# Design review: a nanobody against a DUF4143 domain

The target was a bacterial DUF4143 domain-containing protein, whose name marks a domain of unknown function. The binder was a nanobody of 120 residues, numbered sequentially along the chain.

Target sequence: MQWLYDAGIVNFCHCLTKPELPLEDNADNARFKVYMRDTGLLMAMLEDGAQRDVVVNKDLGIYKGAIYENIVGDMFAKQGKRLYYFEKNSRLEMDFFIRYHDMATAVEVKASANRQAKSMRSLIENYGVRHGIKLSPGNVGTIGGTVEVLPLWMAMFL

Starting nanobody sequence: QVQLQESGGGLVQPGGSLRLSCAASGLIFSLYLMSWYRQAPGKERELVATTLTGIDVTQYADSVKGRFTISRDNAKNTVSLQMNSLKPEDTAVYYCNLRRLGFSDGYGYWGQGTQVTVSS

Modelled complex:
């Protein structure tokens, strides 16, 4: 696995065993997501397979979600951040966790799929998470409070 | 549901060759990281070889580099491991593992394994 990361081809996003600081001490190195570092290459690879699937009968929203997550992951990685996510029992999944203002901050990348809508609330209510950010593909924002809504491009400044 | 089926294991003499295959089914997403792992009795499961579908990128454990070659058939969603110059220390159950790019697949999808035995 290290070669693909060292060659600058992929970013790995490791699963946290618990959503707490320091994030690196809570990472499971065997549980990870893989993102491409080159979104143009990702789009070309998706178009070869996804165009056939979309023509037949597939929901394009799944592919858009994967692209947006990949873009956000690359934005975080370019800042020198290591990538973390959290998943529990396949019923709770949070796309990223970052250290933000000395808090373990849940980061949800909003997409057309709604299966993650309950995860932010559960993390705050049941896992001691004190801050969350929802990144939206639109140019919208709600700043302040426990859960903030920011545009996707704001990932570069978090 | 993604399912993996390994084949090609068996008994072989030292210096011999085997070719393992892993066929993936139930995929609607064509971009994935495909890996071969092995586990000898009483040892931890170890990464042997990996490839990223859609580009020609491969990685090998130092212990098998130059002897093993991973390859793929995109049309059949099949990944193979050509194992040459086999040694007794290559004896293990070999597993294929698949992770979809951009998805939370936990530890990934695993096949049931295929036994490789290198013995005189």
């Amino acid at each position: 696995m290290q070669w693909l990361y060292d060659a600058g081809i992929v970013n790995f996003c490791h699963c946290l065993t618990k959503p707490e600081l320091p994030l690196e001490d809570n990472a499971d190195n065997a549980r990870f997501k893989v993102y491409m570092r080159d979104t143009g290459l990702l789009m070309a690879m998706l178009e070869d397979g996804a165009q056939r699937d979309v023509v037949v009968n597939k929901d394009l929203g799944i592919y858009k979600g994967a692209i947006y997550e990949n873009i956000v992951g690359d934005m975080f990685a370019k800042q020198g951040k290591r990538l973390y996510y959290f998943e529990k029992n396949s019923r709770l999944e949070m796309d990223f966790f970052i250290r933000y203002h000395d808090m373990a901050t849940a980061v949800e990348v909003k997409a057309s799929a709604n299966r993650q809508a309950k995860s932010m609330r559960s993390l705050i209510e049941n896992y001691g998470v004190r801050h969350g950010i929802k990144l939206s593909p639109g140019n919208v924002g709600t700043i302040g409070g426990t859960v903030e809504v920011l545009p996707l491009w704001m990932a570069m400044f978090l | 549901q993604v399912q993996l089926q390994e084949s090609g294991g068996g008994l072989v003499q030292p210096g011999g060759s085997l070719r393992l295959s892993c066929a993936a089914s139930g995929l609607i997403f064509s971009l994935y990281l495909m890996s071969w792992y092995r586990q000898a009795p009483g040892k931890e499961r170890e990464l042997v070889a990996t490839t990223l579908t859609g580009i020609d990128v491969t990685q090998y454990a130092d212990s098998v580099k130059g002897r093993f070659t991973i390859s793929r058939d995109n049309a059949k969603n099949t990944v193979s491991l050509q194992m040459n110059s086999l040694k007794p220390e290559d004896t293990a159950v070999y597993y294929c593992n698949l992770r979809r790019l951009g998805f939370s697949d936990g530890y990934g999808y695993w096949g049931q394994g295929t036994q490789v035995t290198v013995s005189s």

Structures and outcomes alike were computed by a structure prediction model, so each effect on binding is a reasonable guess, not a measurement.

The modelled site joined a strand running from target R31 to M36 with greasy helical residues such as M45, I62 and Y63. Charge lay close by, in target R31, K33 and E87. In the starting pose, CDR1 and CDR2 of the binder mostly met the greasy parts. CDR3 ran along the strand, with a backbone-to-backbone hydrogen bond from binder G102 to target V34. This nanobody was the first template.

## Design 1: T to I at 53, G to K at 54, F to W at 103

With these two CDR2 edits and one CDR3 edit, the design scored below the template. T53 and G54 had only grazed target M45, while F103 had packed against I62. The model settled on no reliable placement, so the new contacts can't be read. A charged K near greasy M45 may have been a burden, but the edits weren't separated.

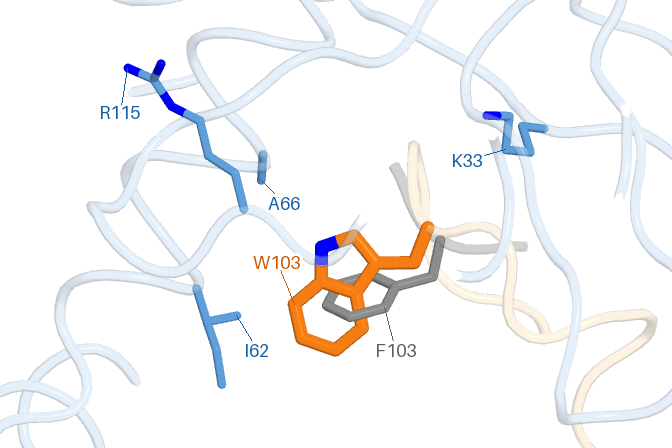
Close-up of F to W at position 103, with the old side chain gray, the new one orange, and target K33, I62, A66 and R115 blue. In every panel, a dashed line is a polar contact in that particular model; a bond that most other predictions lack is treated as absent in the text.

## Design 2: S to F at 35, F to Y at 103, Y to E at 107

This set, one edit in CDR1 and two in CDR3, scored far below the template. S35 had lightly touched target M1, F103 had packed on I62, and Y107 had hydrogen-bonded to D28 while resting on A30 and R31. No dependable pose emerged. The bulk of F at position 35 may have crowded a spot that held a small side chain, though any of the three could be responsible.

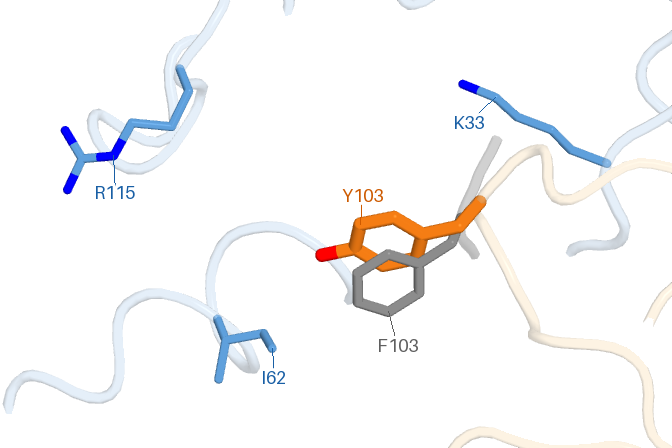
Close-up of F to Y at position 103, near target K33, I62 and R115.

## Design 3: S to T at 30, R to Y at 99

Pairing a CDR1 edit with a CDR3 edit was predicted to be harmless: the design scored level with the template, which stayed in place. R99 had hydrogen-bonded through its side chain to the backbone of target A30 and F32. In a different pose, Y99 packed on M1 and V34 instead, and T30 lightly touched I62, Y63 and A66. The ring's greasy contacts may have offset the lost hydrogen bonds.

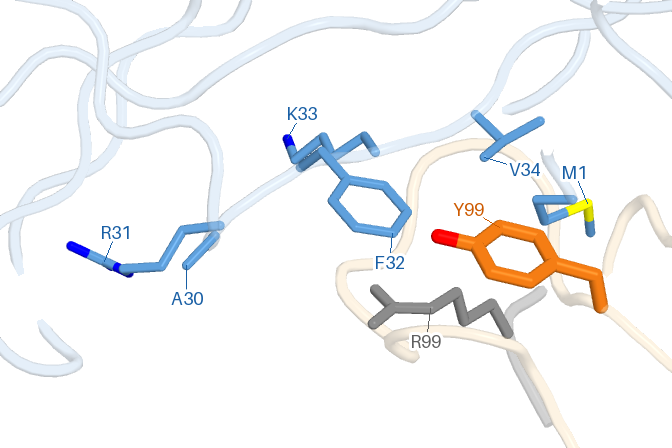
Close-up of R to Y at position 99, with target M1, A30, R31, F32, K33 and V34.

## Design 4: R to G at 100

This single CDR3 edit made no real difference to the predicted score, and the template was kept. R100 had no steady contact with the target, and neither did G100, although the pose shifted. There was probably little here to lose.

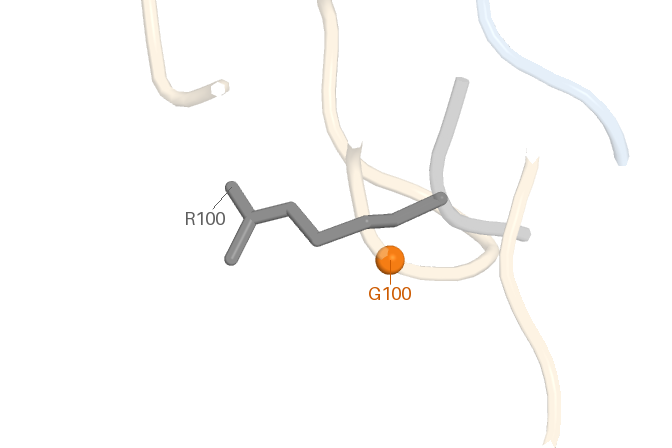
Close-up of R to G at position 100, where no target residue lies close enough to be drawn.

## Design 5: L to F at 33, T to L at 53, G to Y at 54

One CDR1 edit and two in CDR2 left the design even with the template, which again stood. L33 had packed on target M1. In a different pose, F33 packed on V34, Y35 and M36, L53 found no steady partner, and Y54 grazed V54 and Y63. Both L and F are greasy, which may be why position 33 could trade one nonpolar surface for another.

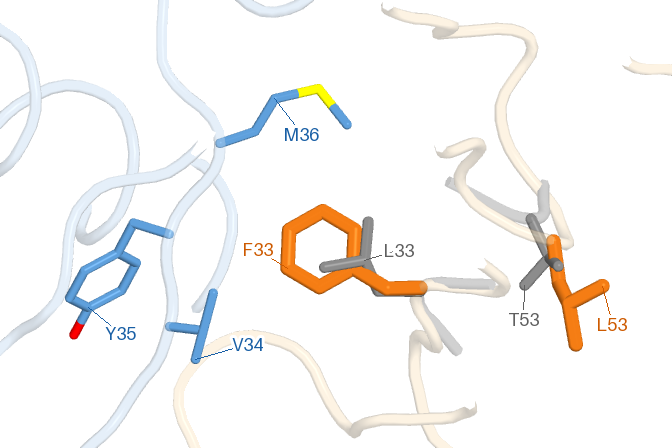
Close-up of L to F at position 33 and T to L at position 53, with target V34, Y35 and M36.

## Design 6: G to A at 54, R to Y at 99, G to L at 106

Combining these CDR2 and CDR3 edits was predicted to be very harmful. The pose was too uncertain to show what replaced R99's hydrogen bonds or the light touches of G106 on target A30, R31, F32 and E87. Y99 had been tolerated in design 3, so it is not the obvious culprit. A greasy L beside charged R31 and E87 is one plausible problem.

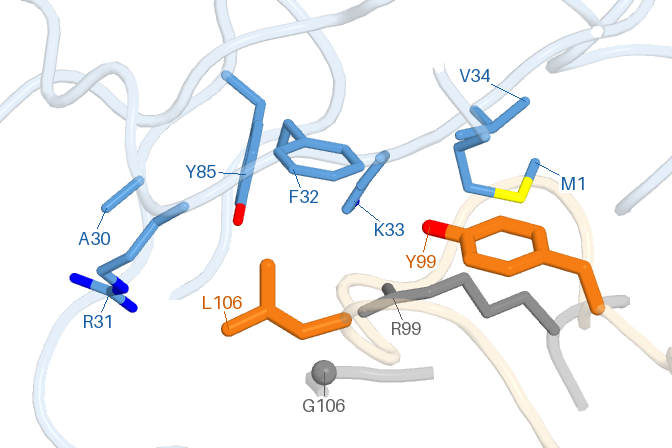
Close-up of R to Y at position 99 and G to L at position 106, around target M1, A30, R31, F32, K33, V34 and Y85.

## Design 7: S to I at 30, L to F at 31, G to R at 106

Two CDR1 edits plus one in CDR3 took the design below the template. S30 had lightly touched target M45 and G49, and L31 had packed on M45 and L46. With no trustworthy pose for the variant, the contacts don't explain the drop or assign it to one edit.

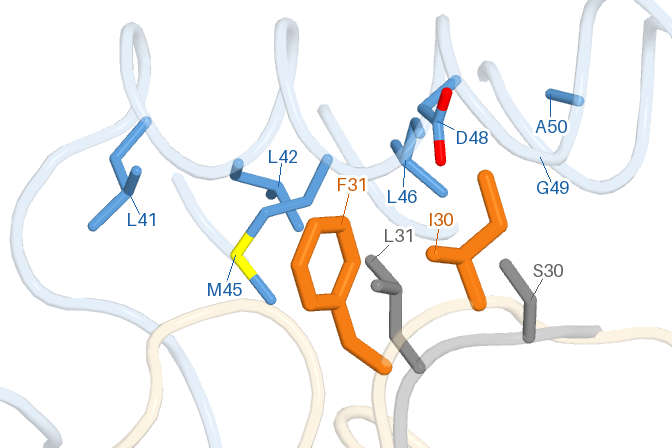
Close-up of S to I at position 30 and L to F at position 31, by target L41, L42, M45, L46, D48, G49 and A50.

## Design 8: L to Q at 33

Made alone in CDR1, this edit was predicted to be harmful. L33 had packed on target M1, and the model could not place the Q variant reliably. A polar side chain probably suits this greasy neighborhood poorly.

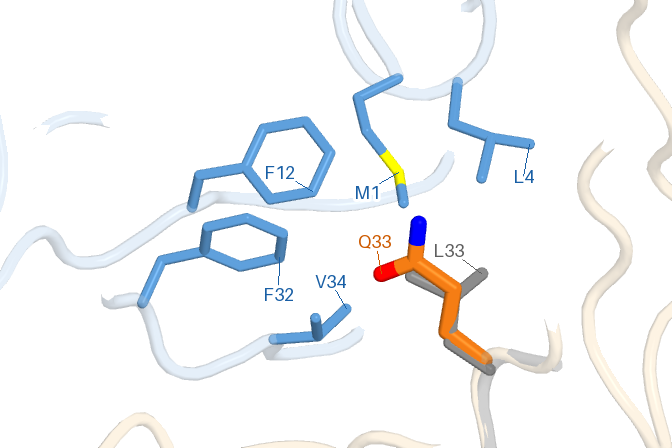
Close-up of L to Q at position 33, with target M1, L4, F12, F32 and V34.

## Design 9: G to R at 106

On its own, this CDR3 edit was predicted to be helpful, and the design became the new template. G106 had only brushed the target. R106 formed a salt bridge with target E87 and packed on E87 and N89. That opposite-charge pairing likely outweighed two costs: closeness to R31, which carries the same charge, and the loss of binder F29's packing on Y63.

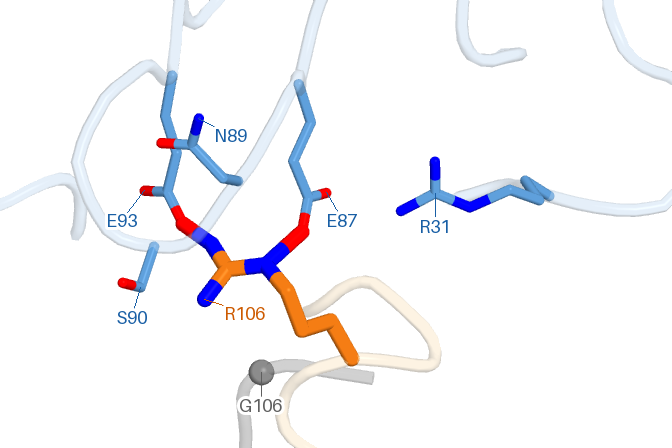
Close-up of G to R at position 106, with target R31, E87, N89, S90 and E93.

## Design 10: S to R at 35, T to S at 58, L to F at 101

Built on the R106 template, this set of one edit per CDR scored far below it. S35 had grazed target F32, T58 had touched nothing steadily, and L101 had packed on V34 and M36. No clear pose came back. As with F35 in design 2, a larger side chain at position 35 may have been hard to fit, but the set doesn't isolate it.

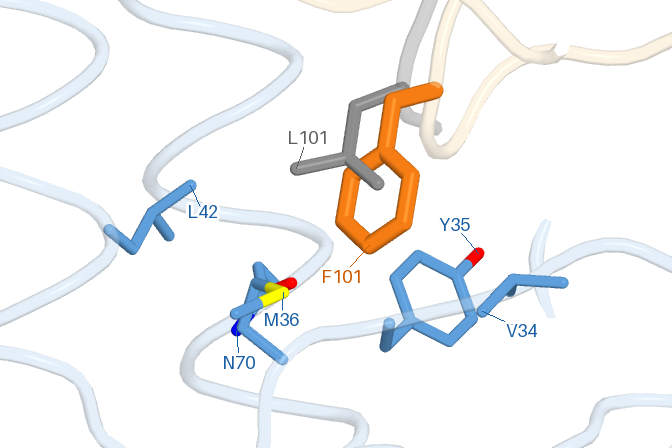
Close-up of L to F at position 101, near target V34, Y35, M36, L42 and N70.

## Design 11: L to I at 52, R to Q at 99, R to G at 100

This mix of one CDR2 edit and two in CDR3 was predicted to be severely harmful. In the current template, R100 had a salt bridge with target D53 and a hydrogen bond to Y63, contacts absent when G100 was tried in design 4. Losing that charge pairing may have hurt. R99's bond to the F32 backbone was also at stake, and the uncertain pose leaves the shares unknown.

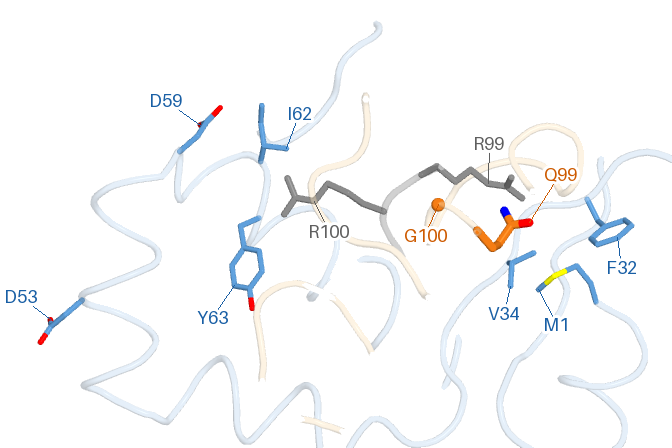
Close-up of R to Q at position 99 and R to G at position 100, with target M1, F32, V34, D53, D59, I62 and Y63.

## Design 12: I to F at 55, R to K at 99, L to I at 101

Here too, with one CDR2 edit and two in CDR3, the design fell far below the template. I55 had packed on target I9, M36 and L41, R99 had bonded to the F32 backbone, and L101 had packed on V34 and M36. All three edits kept the broad character of the side chain, greasy or positive. Without a firm pose, the contacts don't explain the size of the loss.

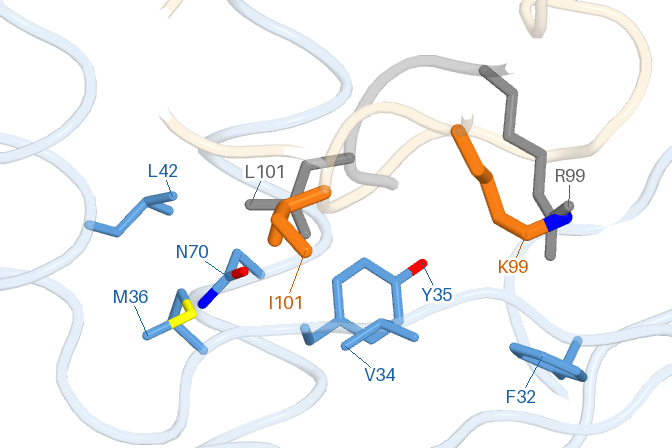
Close-up of R to K at position 99 and L to I at position 101, around target F32, V34, Y35, M36, L42 and N70.

## Design 13: L to I at 52, D to P at 105

This pair, in CDR2 and CDR3, scored above the template and replaced it. I52 packed on target V10, where L52 had only grazed V10 and M36. P105 packed on R31 but gave up D105's salt bridge with it, and R99 lost its packing on F32. R106 no longer sat close to R31, and relief from that like charge may have helped. The two edits can't be credited separately.

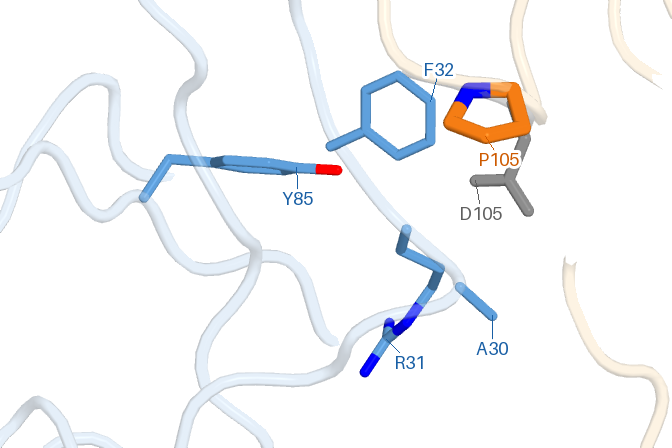
Close-up of D to P at position 105, with target A30, R31, F32 and Y85.

## Design 14: T to S at 53, F to A at 103, Y to D at 107

Another CDR2 edit, joined to two in CDR3, was predicted to be helpful, and all three were carried forward. S53, like T53, had no steady contact. A103 gave up packing on target I62 and A113 for light touches on F32 and K33. D107 lost a hydrogen bond to E93 and sat near its like charge, while L33 lost its packing on F32. R106 gained a hydrogen bond to the L92 backbone, which may account for part of the gain, but the contacts don't fully explain it.

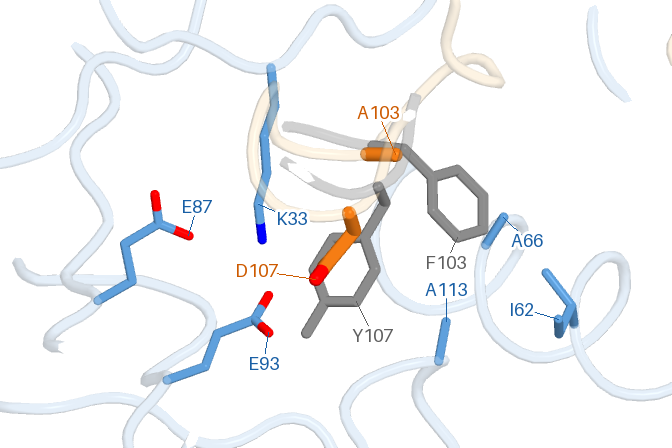
Close-up of F to A at position 103 and Y to D at position 107, with target K33, I62, A66, E87, E93 and A113.

## Design 15: A to F at 103, R to E at 106

These two CDR3 edits together scored below the template. F103 regained packing on target I62. R106 had salt bridges with E87 and E93 and hydrogen bonds to the backbone of N89 and L92. E106 instead paired with R31 and sat close to E87, whose matching negative charge probably counted against it. I52 also lost its packing on V34.

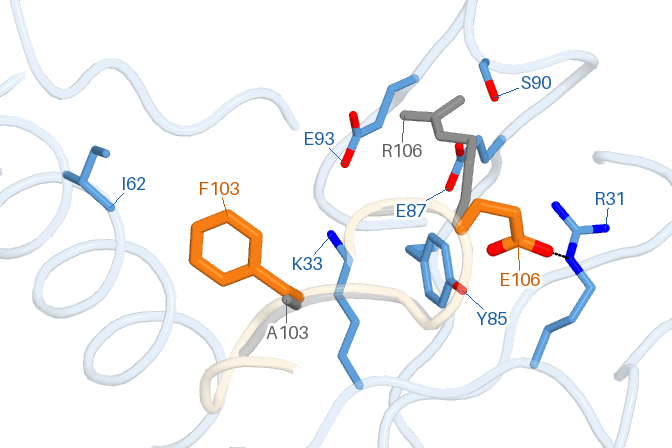
Close-up of A to F at position 103 and R to E at position 106, by target R31, K33, I62, Y85, E87, S90 and E93.

## Design 16: R to V at 99

This lone CDR3 edit was predicted to be very harmful. V99 packed on target M1 but could not replace R99's side-chain hydrogen bond to the F32 backbone. The pose shifted, and binder Y37 and L47 lost contacts with A30 and F32, while L31, L33 and T50 gained others. Losing a polar anchor may have contributed, though Y99 had been tolerated in an earlier template and a different pose.

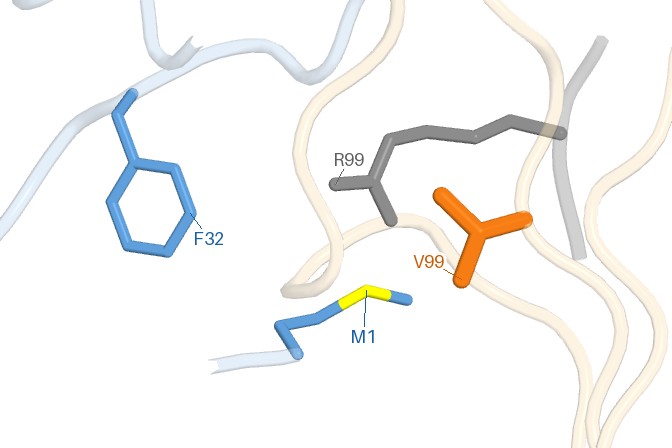
Close-up of R to V at position 99, with target M1 and F32.

## The final design

Design 14 remained the overall best, predicted to be far better than the start, with a confidently modelled interface. It carried I52, S53, A103, P105, R106 and D107.

Final nanobody sequence: QVQLQESGGGLVQPGGSLRLSCAASGLIFSLYLMSWYRQAPGKERELVATTISGIDVTQYADSVKGRFTISRDNAKNTVSLQMNSLKPEDTAVYYCNLRRLGASPRDGYWGQGTQVTVSS

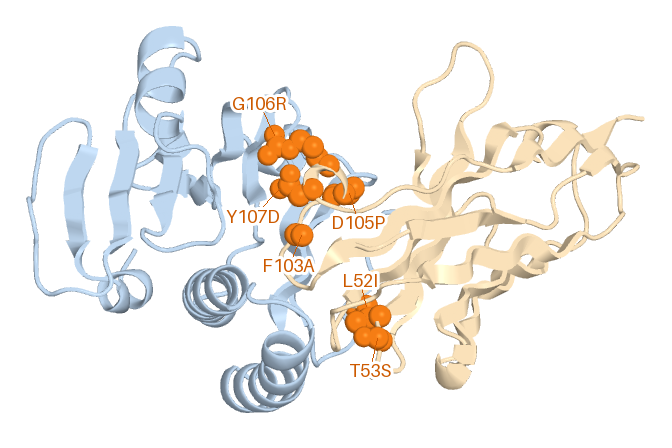
The whole final complex, with the target pale blue, the binder pale orange and the side chains that differ from the start shown as orange spheres.

## What this target wants from a binder

The predictions favor a greasy CDR1 and CDR2 face joined to a polar, positively charged CDR3. Position 33 wants a nonpolar side chain: Q alone was harmful, while F was tolerated in a group. L31, I52 and I55 also met greasy target residues, and I52 appeared in both a helpful and a harmful set, so its own effect is open.

In CDR3, R106 was the clearest gain. It faced target E87 and E93, so a positive side chain is favored there, and E or L looks risky, though each was tested only in company. R99 is best kept in the final design: V was harmful alone, and Q and K appeared only in failing groups. L101 met V34 and M36, and neither F nor I did well there, again only in groups.

Position 35 is best left small, since F and R both appeared in far weaker sets. A103, P105 and D107 came with gains but were never isolated. D107 deserves particular doubt, because it sits near target E93 and E107 appeared in a much weaker design.